The target is a bacterial tetrapyrrole methylase domain-containing protein.

Target sequence: MGQLNPNGAIFLSAGVPDASAKHFMGVGDTAAISAAVSALLYVTLGRRRLVWGGHPSITPMVWSFAETMSVDYGTWVKLYQSEIFEDEFPEETARFQNVVITKRGDDVASSLEHMRKRMLDETDFSAAVFVGGMKGIMDEYTLFKERAPEAAIIPVMSTGGAAEVLGTRLRIAPSLALQLDYVALLHETLQIDVNEKRYTTPEQQPKDLRARIARPEHPA

Starting minibinder sequence: MEKILNFVGGKSRVLSLEEAKKIVKEKGLKPKKIELKIRMYLDDKLILYLFIAEVEDKEGEEYYFVFMFIFPRSEDEEEIKKRVINFAKEVFKS

Computed backbone of the complex, before any changes:
């Protein structure tokens, strides 16, 4: 796998599937989805920009973990929401610094399509991470691949749902497909060194990846 | 560090401890099952633990609470599990 652009953003496509997807997506899948999203935030906050389209089960998870790490990293995350869902926004939506509300169309489908196109056109992405989800996640994959064809596609298959379906379609290697150490998985697949420094804002981060690596200095 | 998320109908909400206790009391929530589901190293110093509590209200509606905790790896794991279980029981205490 070639080197990813260390200045590109990461797209998060995630959701907790409908409970009618039954025992494949029960309590265990909710825990896995929560762990994978938490791991993604831990690996990326202060290191790579993160962008997602406001799934109501995911936005509170992102806020919860970002708050745990420090709200000072708030410029690293960007939330897109369609105006059509204004009455249903999670309370945590108001706590994010970077929120883009996109104009609604005539219906949900056209509104989401517009939001997703704007979201994917306004940012240069190096990768997309897929966690759980249903049809909406597959729609996002299709559009992402069209708009950022050189970016990496990282389905976290053990979280089930659309991420599992996508990983199967992409023939993800068994060692990755069965990986439950999400922190290790994401460091590897996103090519983020465990020793990368975190910066409070993207503007403070050096463009040169080597300048970001925290190595212990030998004492004098 | 602990966080509580409540999951209903494909949505979630972040709760403080006091908010969680209030909801449990107001809706008469009873835990059906509380389990450690995820133990995940964040780095060489920190571990993340996720517990899931399946609960049911007076009307039979099912909820999930996710309890997320971050601890130093240097702490004894069995003692951590006891503390986390006791924290979850405190949330559901009447």

All structures and binding effects described here are computed predictions, not experimental measurements.

## Mutant 1

Binder Ser12 becomes Ala and Lys45 becomes Tyr. Ser12 hydrogen-bonds to the target backbone at Pro56 and Ser57 and touches Ser57 and Pro60, while the binder's loop residue Lys45 has no lasting partner. The predicted consequence is preserved binding, and the start remains the running best.

Ala12 keeps the backbone bond to target Pro56 but loses the bond to Ser57, suggesting that the serine hydroxyl is dispensable.

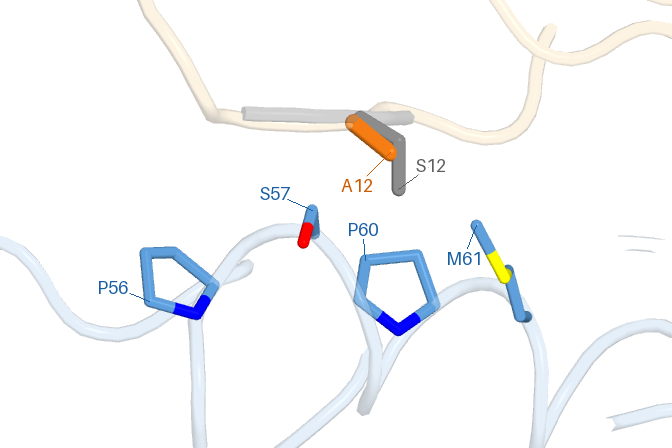
Ser12 to Ala, with the old side chain gray, the new one orange, and target Pro56, Ser57, Pro60 and Met61 blue. In every panel, a dashed line is a polar contact in that particular model; only those that persist from model to model count as bonds in the text.

## Mutant 2

The binder replacements are Met40 to Gln and Tyr64 to Glu. Met40, on strand 3, lies against target Ala35, Ala39, Tyr182 and Val183; Tyr64, on strand 5, meets target Val27. The pair renders the binder more potent in the prediction, and both are carried forward.

Gln40 retains target Tyr182 and Val183 and hydrogen-bonds to the Ala35 backbone. Glu64 bonds to target Thr30, while contacts with Val27 disappear. Polar bonds may outweigh the lost packing, though neither replacement can be credited alone.

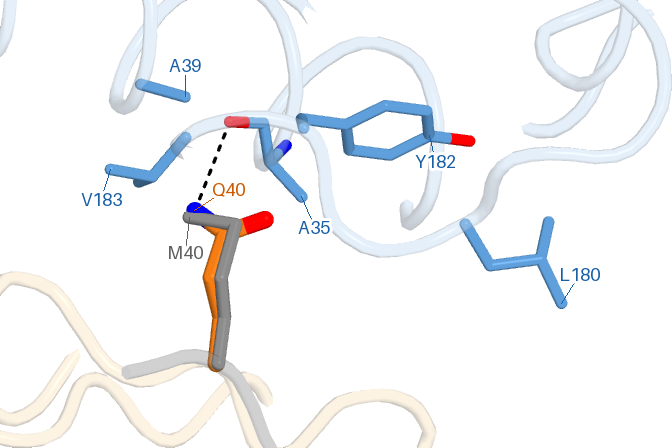
Met40 to Gln, with target Ala35, Ala39, Tyr182 and Val183.

## Mutant 3

Two changes are made to the binder: Phe7 to Trp and Asp43 to Asn. Phe7, on strand 1, nestles among target Val16, Thr30, Ser57 and Met61; Asp43 hydrogen-bonds to target Tyr42. The computed outcome is a steep decline, and neither is kept.

The binder cannot be placed reliably, so its new contacts are unknown. The larger indole ring may not fit where the phenyl ring sits.

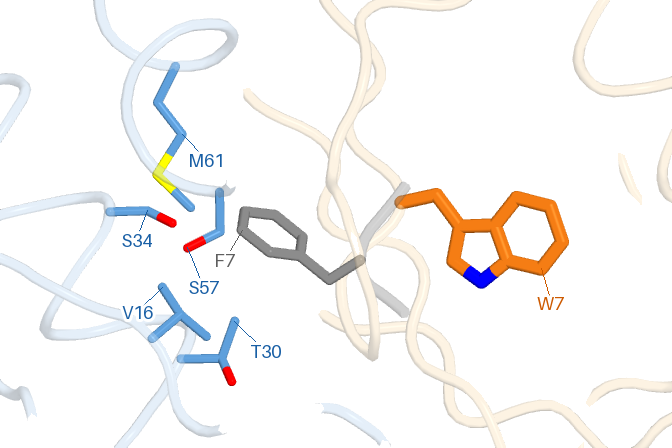
Phe7 to Trp, with target Val16, Thr30, Ser57 and Met61.

## Mutant 4

Binder Val14 becomes Ala and Tyr41 becomes Pro. Val14, on strand 2, touches target Pro60, Ser64 and Glu92, while Tyr41 only grazes target Val183. With these replacements, binding is expected to be comparable, and the running best stands.

Ala14 touches only target Glu92, keeping a hydrogen bond made through its own backbone, and Pro41 stays peripheral. Valine's extra packing seems to matter little.

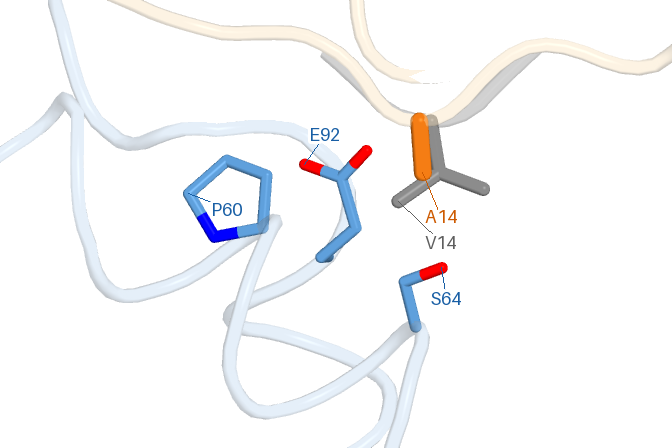
Val14 to Ala, with target Pro60, Ser64 and Glu92.

## Mutant 5

Gln40 to Glu alters the binder residue facing target Ala35, Tyr182 and Val183, and Ile70 to Val shortens one resting on target Phe65. The modelled consequence is greatly weakened binding, so both are dropped.

The binder shifts, and neither new residue holds a contact. Glutamate cannot donate glutamine's hydrogen bond, and its charge probably suits this nonpolar patch poorly, although the smaller Val70 may also contribute.

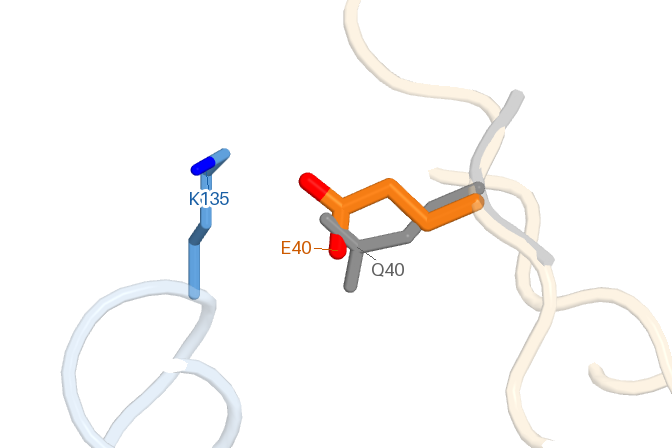
Gln40 to Glu, with target Lys135 and the old binder overlaid on the new pose.

## Mutant 6

Binder Ile52, on strand 4, touches target Ala31. Ile52 to Leu is predicted to render the binder more potent, and it joins Gln40 and Glu64 in the running best.

Leu52 leans on target Thr30 instead. Since the side chains are equal in size, the gain probably reflects shape: branching farther from the backbone may fit this target helix better.

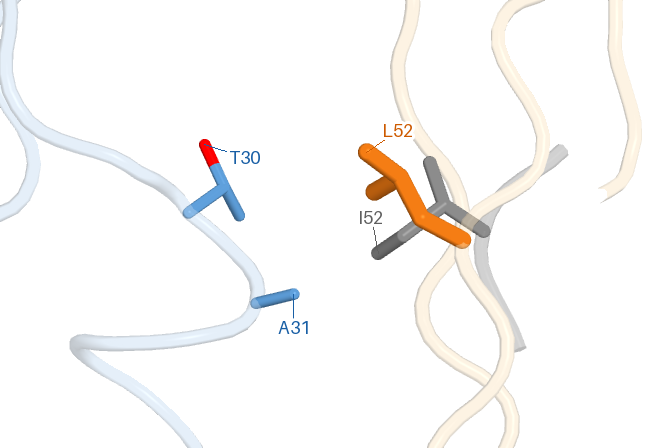
Ile52 to Leu, with target Thr30 and Ala31.

## Mutant 7

The binder receives Leu5 to Gly and Gln40 to His. Leu5 contacts target Met61, and Gln40 now simply rests against target Tyr182 and Val183. The predicted outcome is a large decline, and the mutant is set aside.

His40 keeps those partners and adds target Asp181, but Gly5 loses contact. Binder Phe7 also leaves target Met61, and binder Leu52 and Glu64 leave target Thr30. Glycine may loosen strand 1 as well as removing hydrophobic packing.

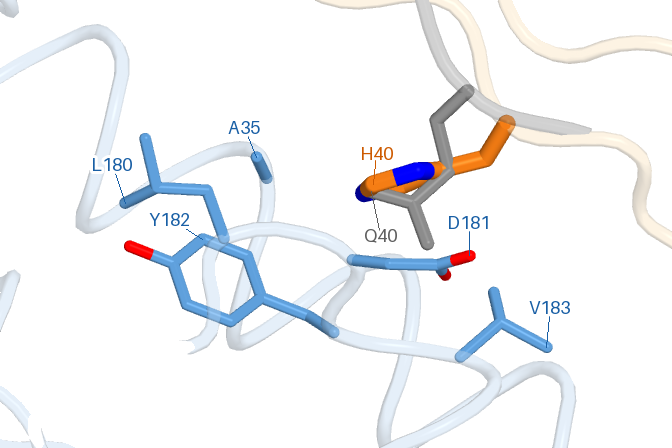
Gln40 to His, with target Ala35, Asp181, Tyr182 and Val183.

## Mutant 8

Binder Lys45 has no stable contact with the target. If Lys45 to Tyr is made alone, predicted binding is comparable, and the running best is unchanged.

Tyrosine finds no partner either, so this loop position appears to lie outside the interface.

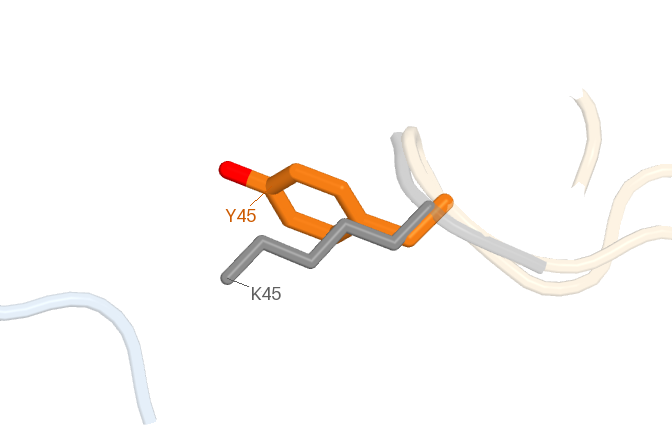
Lys45 to Tyr, with no target residue near enough to draw.

## Mutant 9

Binder Lys11, against target Pro56, becomes Tyr, and binder Lys37, against target Ala31, becomes Arg. The computed consequence is weakened binding, so both lysines stay.

Tyr11 adds a hydrogen bond to target Glu88, and Arg37 a salt bridge to target Asp29. However, binder Val14 separates from target Glu92 and binder Leu52 from target Thr30. The new bonds may come at the expense of the existing fit.

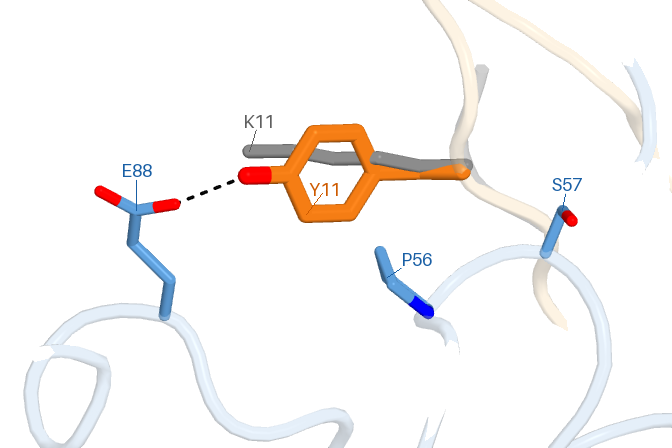
Lys11 to Tyr, with target Pro56, Ser57 and Glu88.

## Mutant 10

Lys11 to Phe changes the same binder neighbor of target Pro56, and Tyr41 to Trp enlarges a residue skimming target Val183. Together they render the binder less potent in the model and are discarded.

Phe11 touches target Pro56 and Glu88, and Trp41 remains marginal. These contacts do not explain the decline, though both aromatic replacements of Lys11 remove a positive charge near acidic target Glu88.

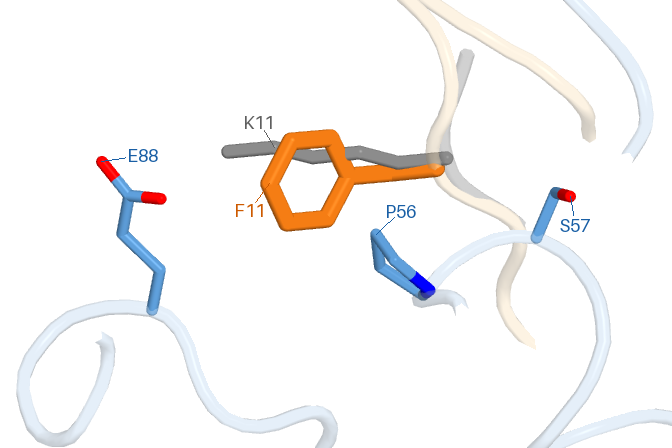
Lys11 to Phe, with target Pro56, Ser57 and Glu88.

## Mutant 11

The binder changes are Val14 to His, beside target Pro60, Ser64 and Glu92, and Glu64 to Gln, at the hydrogen bond to target Thr30. The predicted outcome is essentially no change, and the running best holds.

His14 gives up only target Pro60, and Gln64 still bonds to target Thr30. Position 64 thus seems not to need a charge.

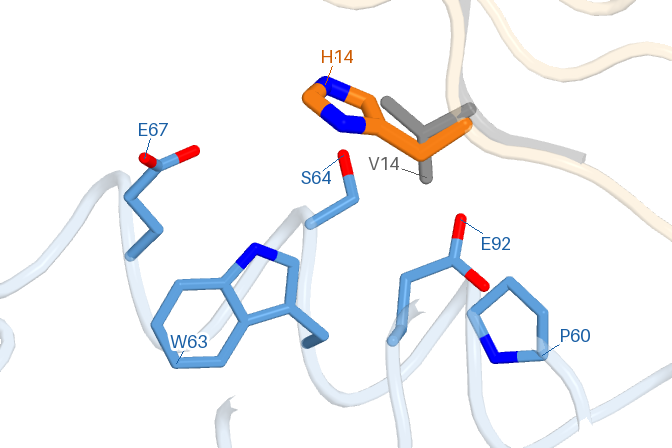
Val14 to His, with target Pro60, Ser64 and Glu92.

## Mutant 12

Phe7 to Trp is paired with Met68 to Leu. Binder Phe7 contacts target Val16, Thr30 and Met61, and binder Met68 contacts target Phe65. If both are made, binding is expected to be far poorer, so neither is adopted.

The binder moves: Trp7 keeps only target Val16, and Leu68 merely brushes target Ser38. Binder Leu5 and Val14 lose contacts too. Both Trp7 mutants fare badly, which suggests crowding, but neither isolates that replacement.

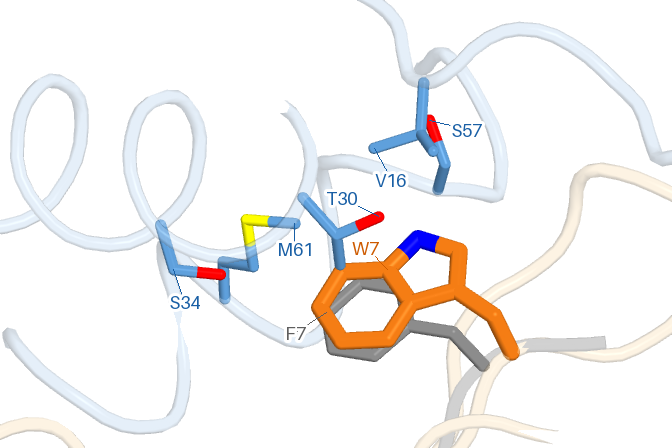
Phe7 to Trp, with target Val16, Thr30, Ser34 and Met61.

## Mutant 13

Binder Gly9, in a loop grazing target Asp18, becomes Met, and binder Leu42, against target Tyr42, becomes Val. The predicted consequence is much weaker binding, and the running best stays.

Both positions keep their partners, but binder Asp43 loses its bond to target Tyr42, and binder Leu52 and Ile70 part from target Thr30 and Phe65, respectively. A stiffer loop or the shorter valine may disturb how the sheet sits.

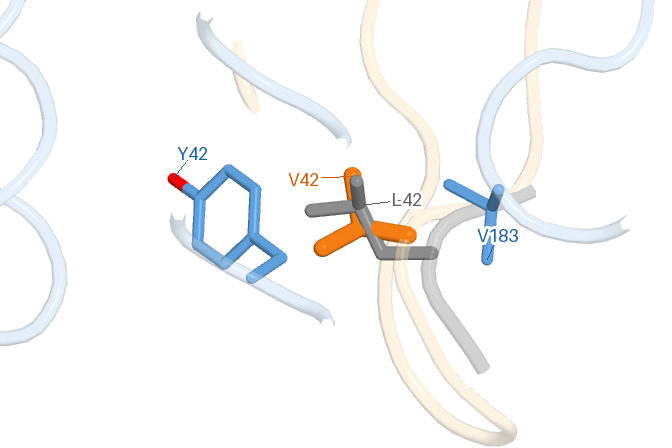
Leu42 to Val, with target Tyr42 and Val183.

## Mutant 14

Binder Lys3, on strand 1, forms a salt bridge with target Glu67 and touches Thr68. Lys3 to Tyr renders the binder less potent in the prediction and is not retained.

Tyr3 makes no lasting contact. The lost charge pairing is the likeliest cause, and a new backbone bond between binder Gly10 and target Ser57 apparently cannot compensate.

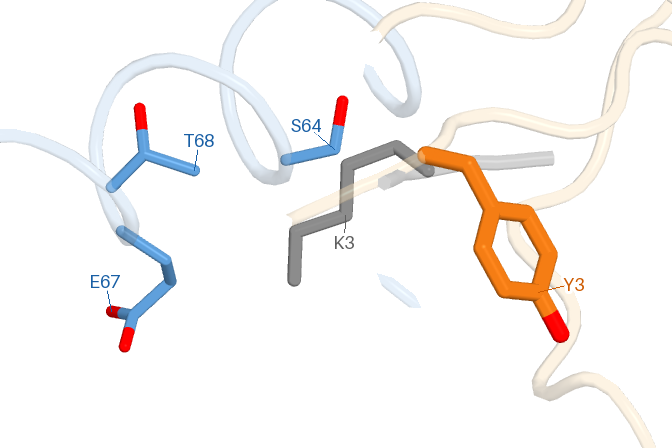
Lys3 to Tyr, with target Ser64, Glu67 and Thr68.

## Mutant 15

Gly9 to Lys and Leu48 to Asp change binder residues that just reach target Asp18 and Ser38, respectively. The computed outcome is a decline, and both are left behind.

Lys9 forms no salt bridge with target Asp18, and Asp48 stays marginal. Packing on target Thr30, Glu92 and Val183 thins, despite gains at Ala32 and Ala35. Losing glycine's flexibility or putting a charge on strand 4 could be responsible.

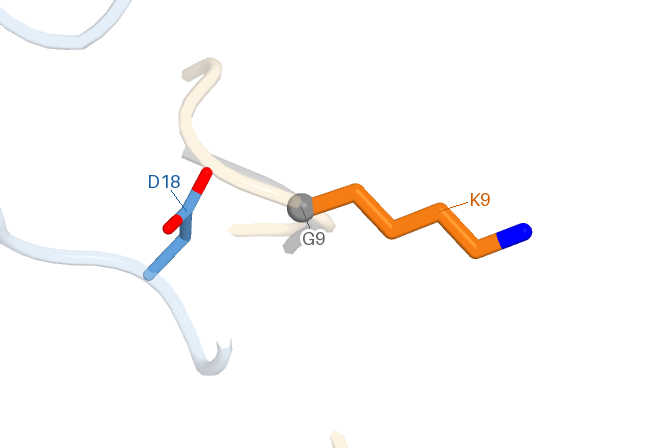
Gly9 to Lys, with target Asp18.

## Mutant 16

Binder Asp43 and Glu64 lie against and hydrogen-bond to target Tyr42 and Thr30, respectively. If Asp43 to Gly and Glu64 to Asp are made, predicted binding is poorer, so the running best remains.

Both positions still form hydrogen bonds, Gly43 through its backbone, but both lose their packing. Side-chain reach therefore appears to matter alongside bonding.

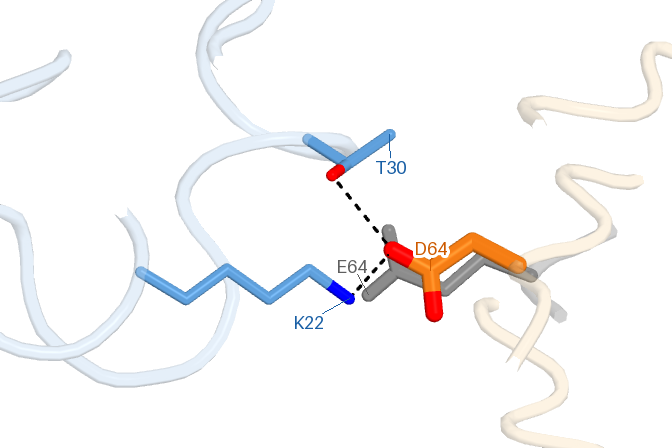
Glu64 to Asp, with target Lys22 and Thr30.

## Mutant 17

Val14 to Ala is made alone, trimming the binder side chain that meets target Pro60, Ser64 and Glu92. The modelled consequence is preserved binding, and the running best keeps valine.

Ala14 still bonds to target Glu92 through its backbone, and binder Ser12 picks up target Pro60. As with histidine, the backbone seems to count for more than the side chain here.

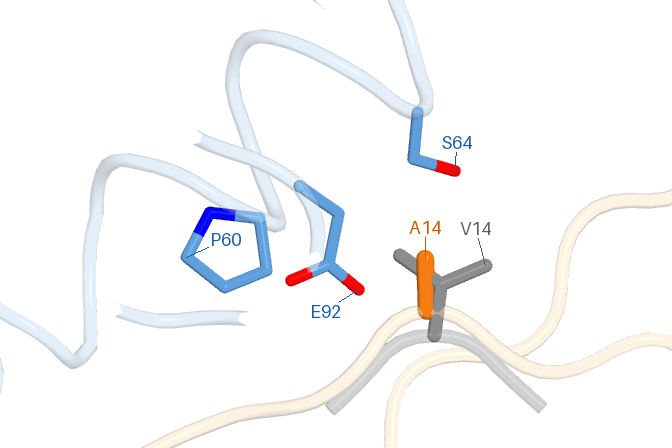
Val14 to Ala, with target Pro60, Ser64 and Glu92.

## What the predictions favor

The best design carries Met40 to Gln, Ile52 to Leu and Tyr64 to Glu. It is predicted to bind far better than the start, with a confidently modelled interface.

Final sequence: MEKILNFVGGKSRVLSLEEAKKIVKEKGLKPKKIELKIRQYLDDKLILYLFLAEVEDKEGEEYEFVFMFIFPRSEDEEEIKKRVINFAKEVFKS

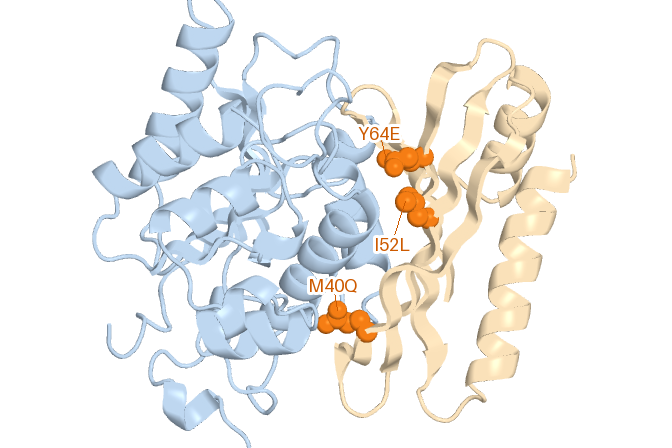
The final complex, with the target pale blue, the binder pale orange and the side chains that differ from the start as orange spheres.

The predictions favor a sheet with a closely fitted hydrophobic face. Binder Leu5 and Phe7 cover target Met61, with Phe7 also reaching target Val16 and Thr30. Binder Ile38, Leu50 and Leu52 follow the target helix from Thr30 to Ala35, binder Leu42 meets target Tyr42, and binder Met68 and Ile70 share target Phe65.

Around this face, the favored binder has Lys3 to pair with target Glu67, Lys11 beside target Pro56, neutral Gln40 by target Tyr182 and Val183, and Asp43 bonded to target Tyr42. Position 64 suits Glu or Gln, long enough to both touch and bond to target Thr30. Binder positions 12 and 14 bond through the backbone and tolerate alanine.

The predictions discourage losing the charge at binder position 3. With less certainty, because these replacements come in pairs, they also discourage Trp at 7, replacing Gly9, aromatics at 11, Glu or His at 40, and shortening the side chains that rest on target Thr30, Tyr42, Met61 or Phe65.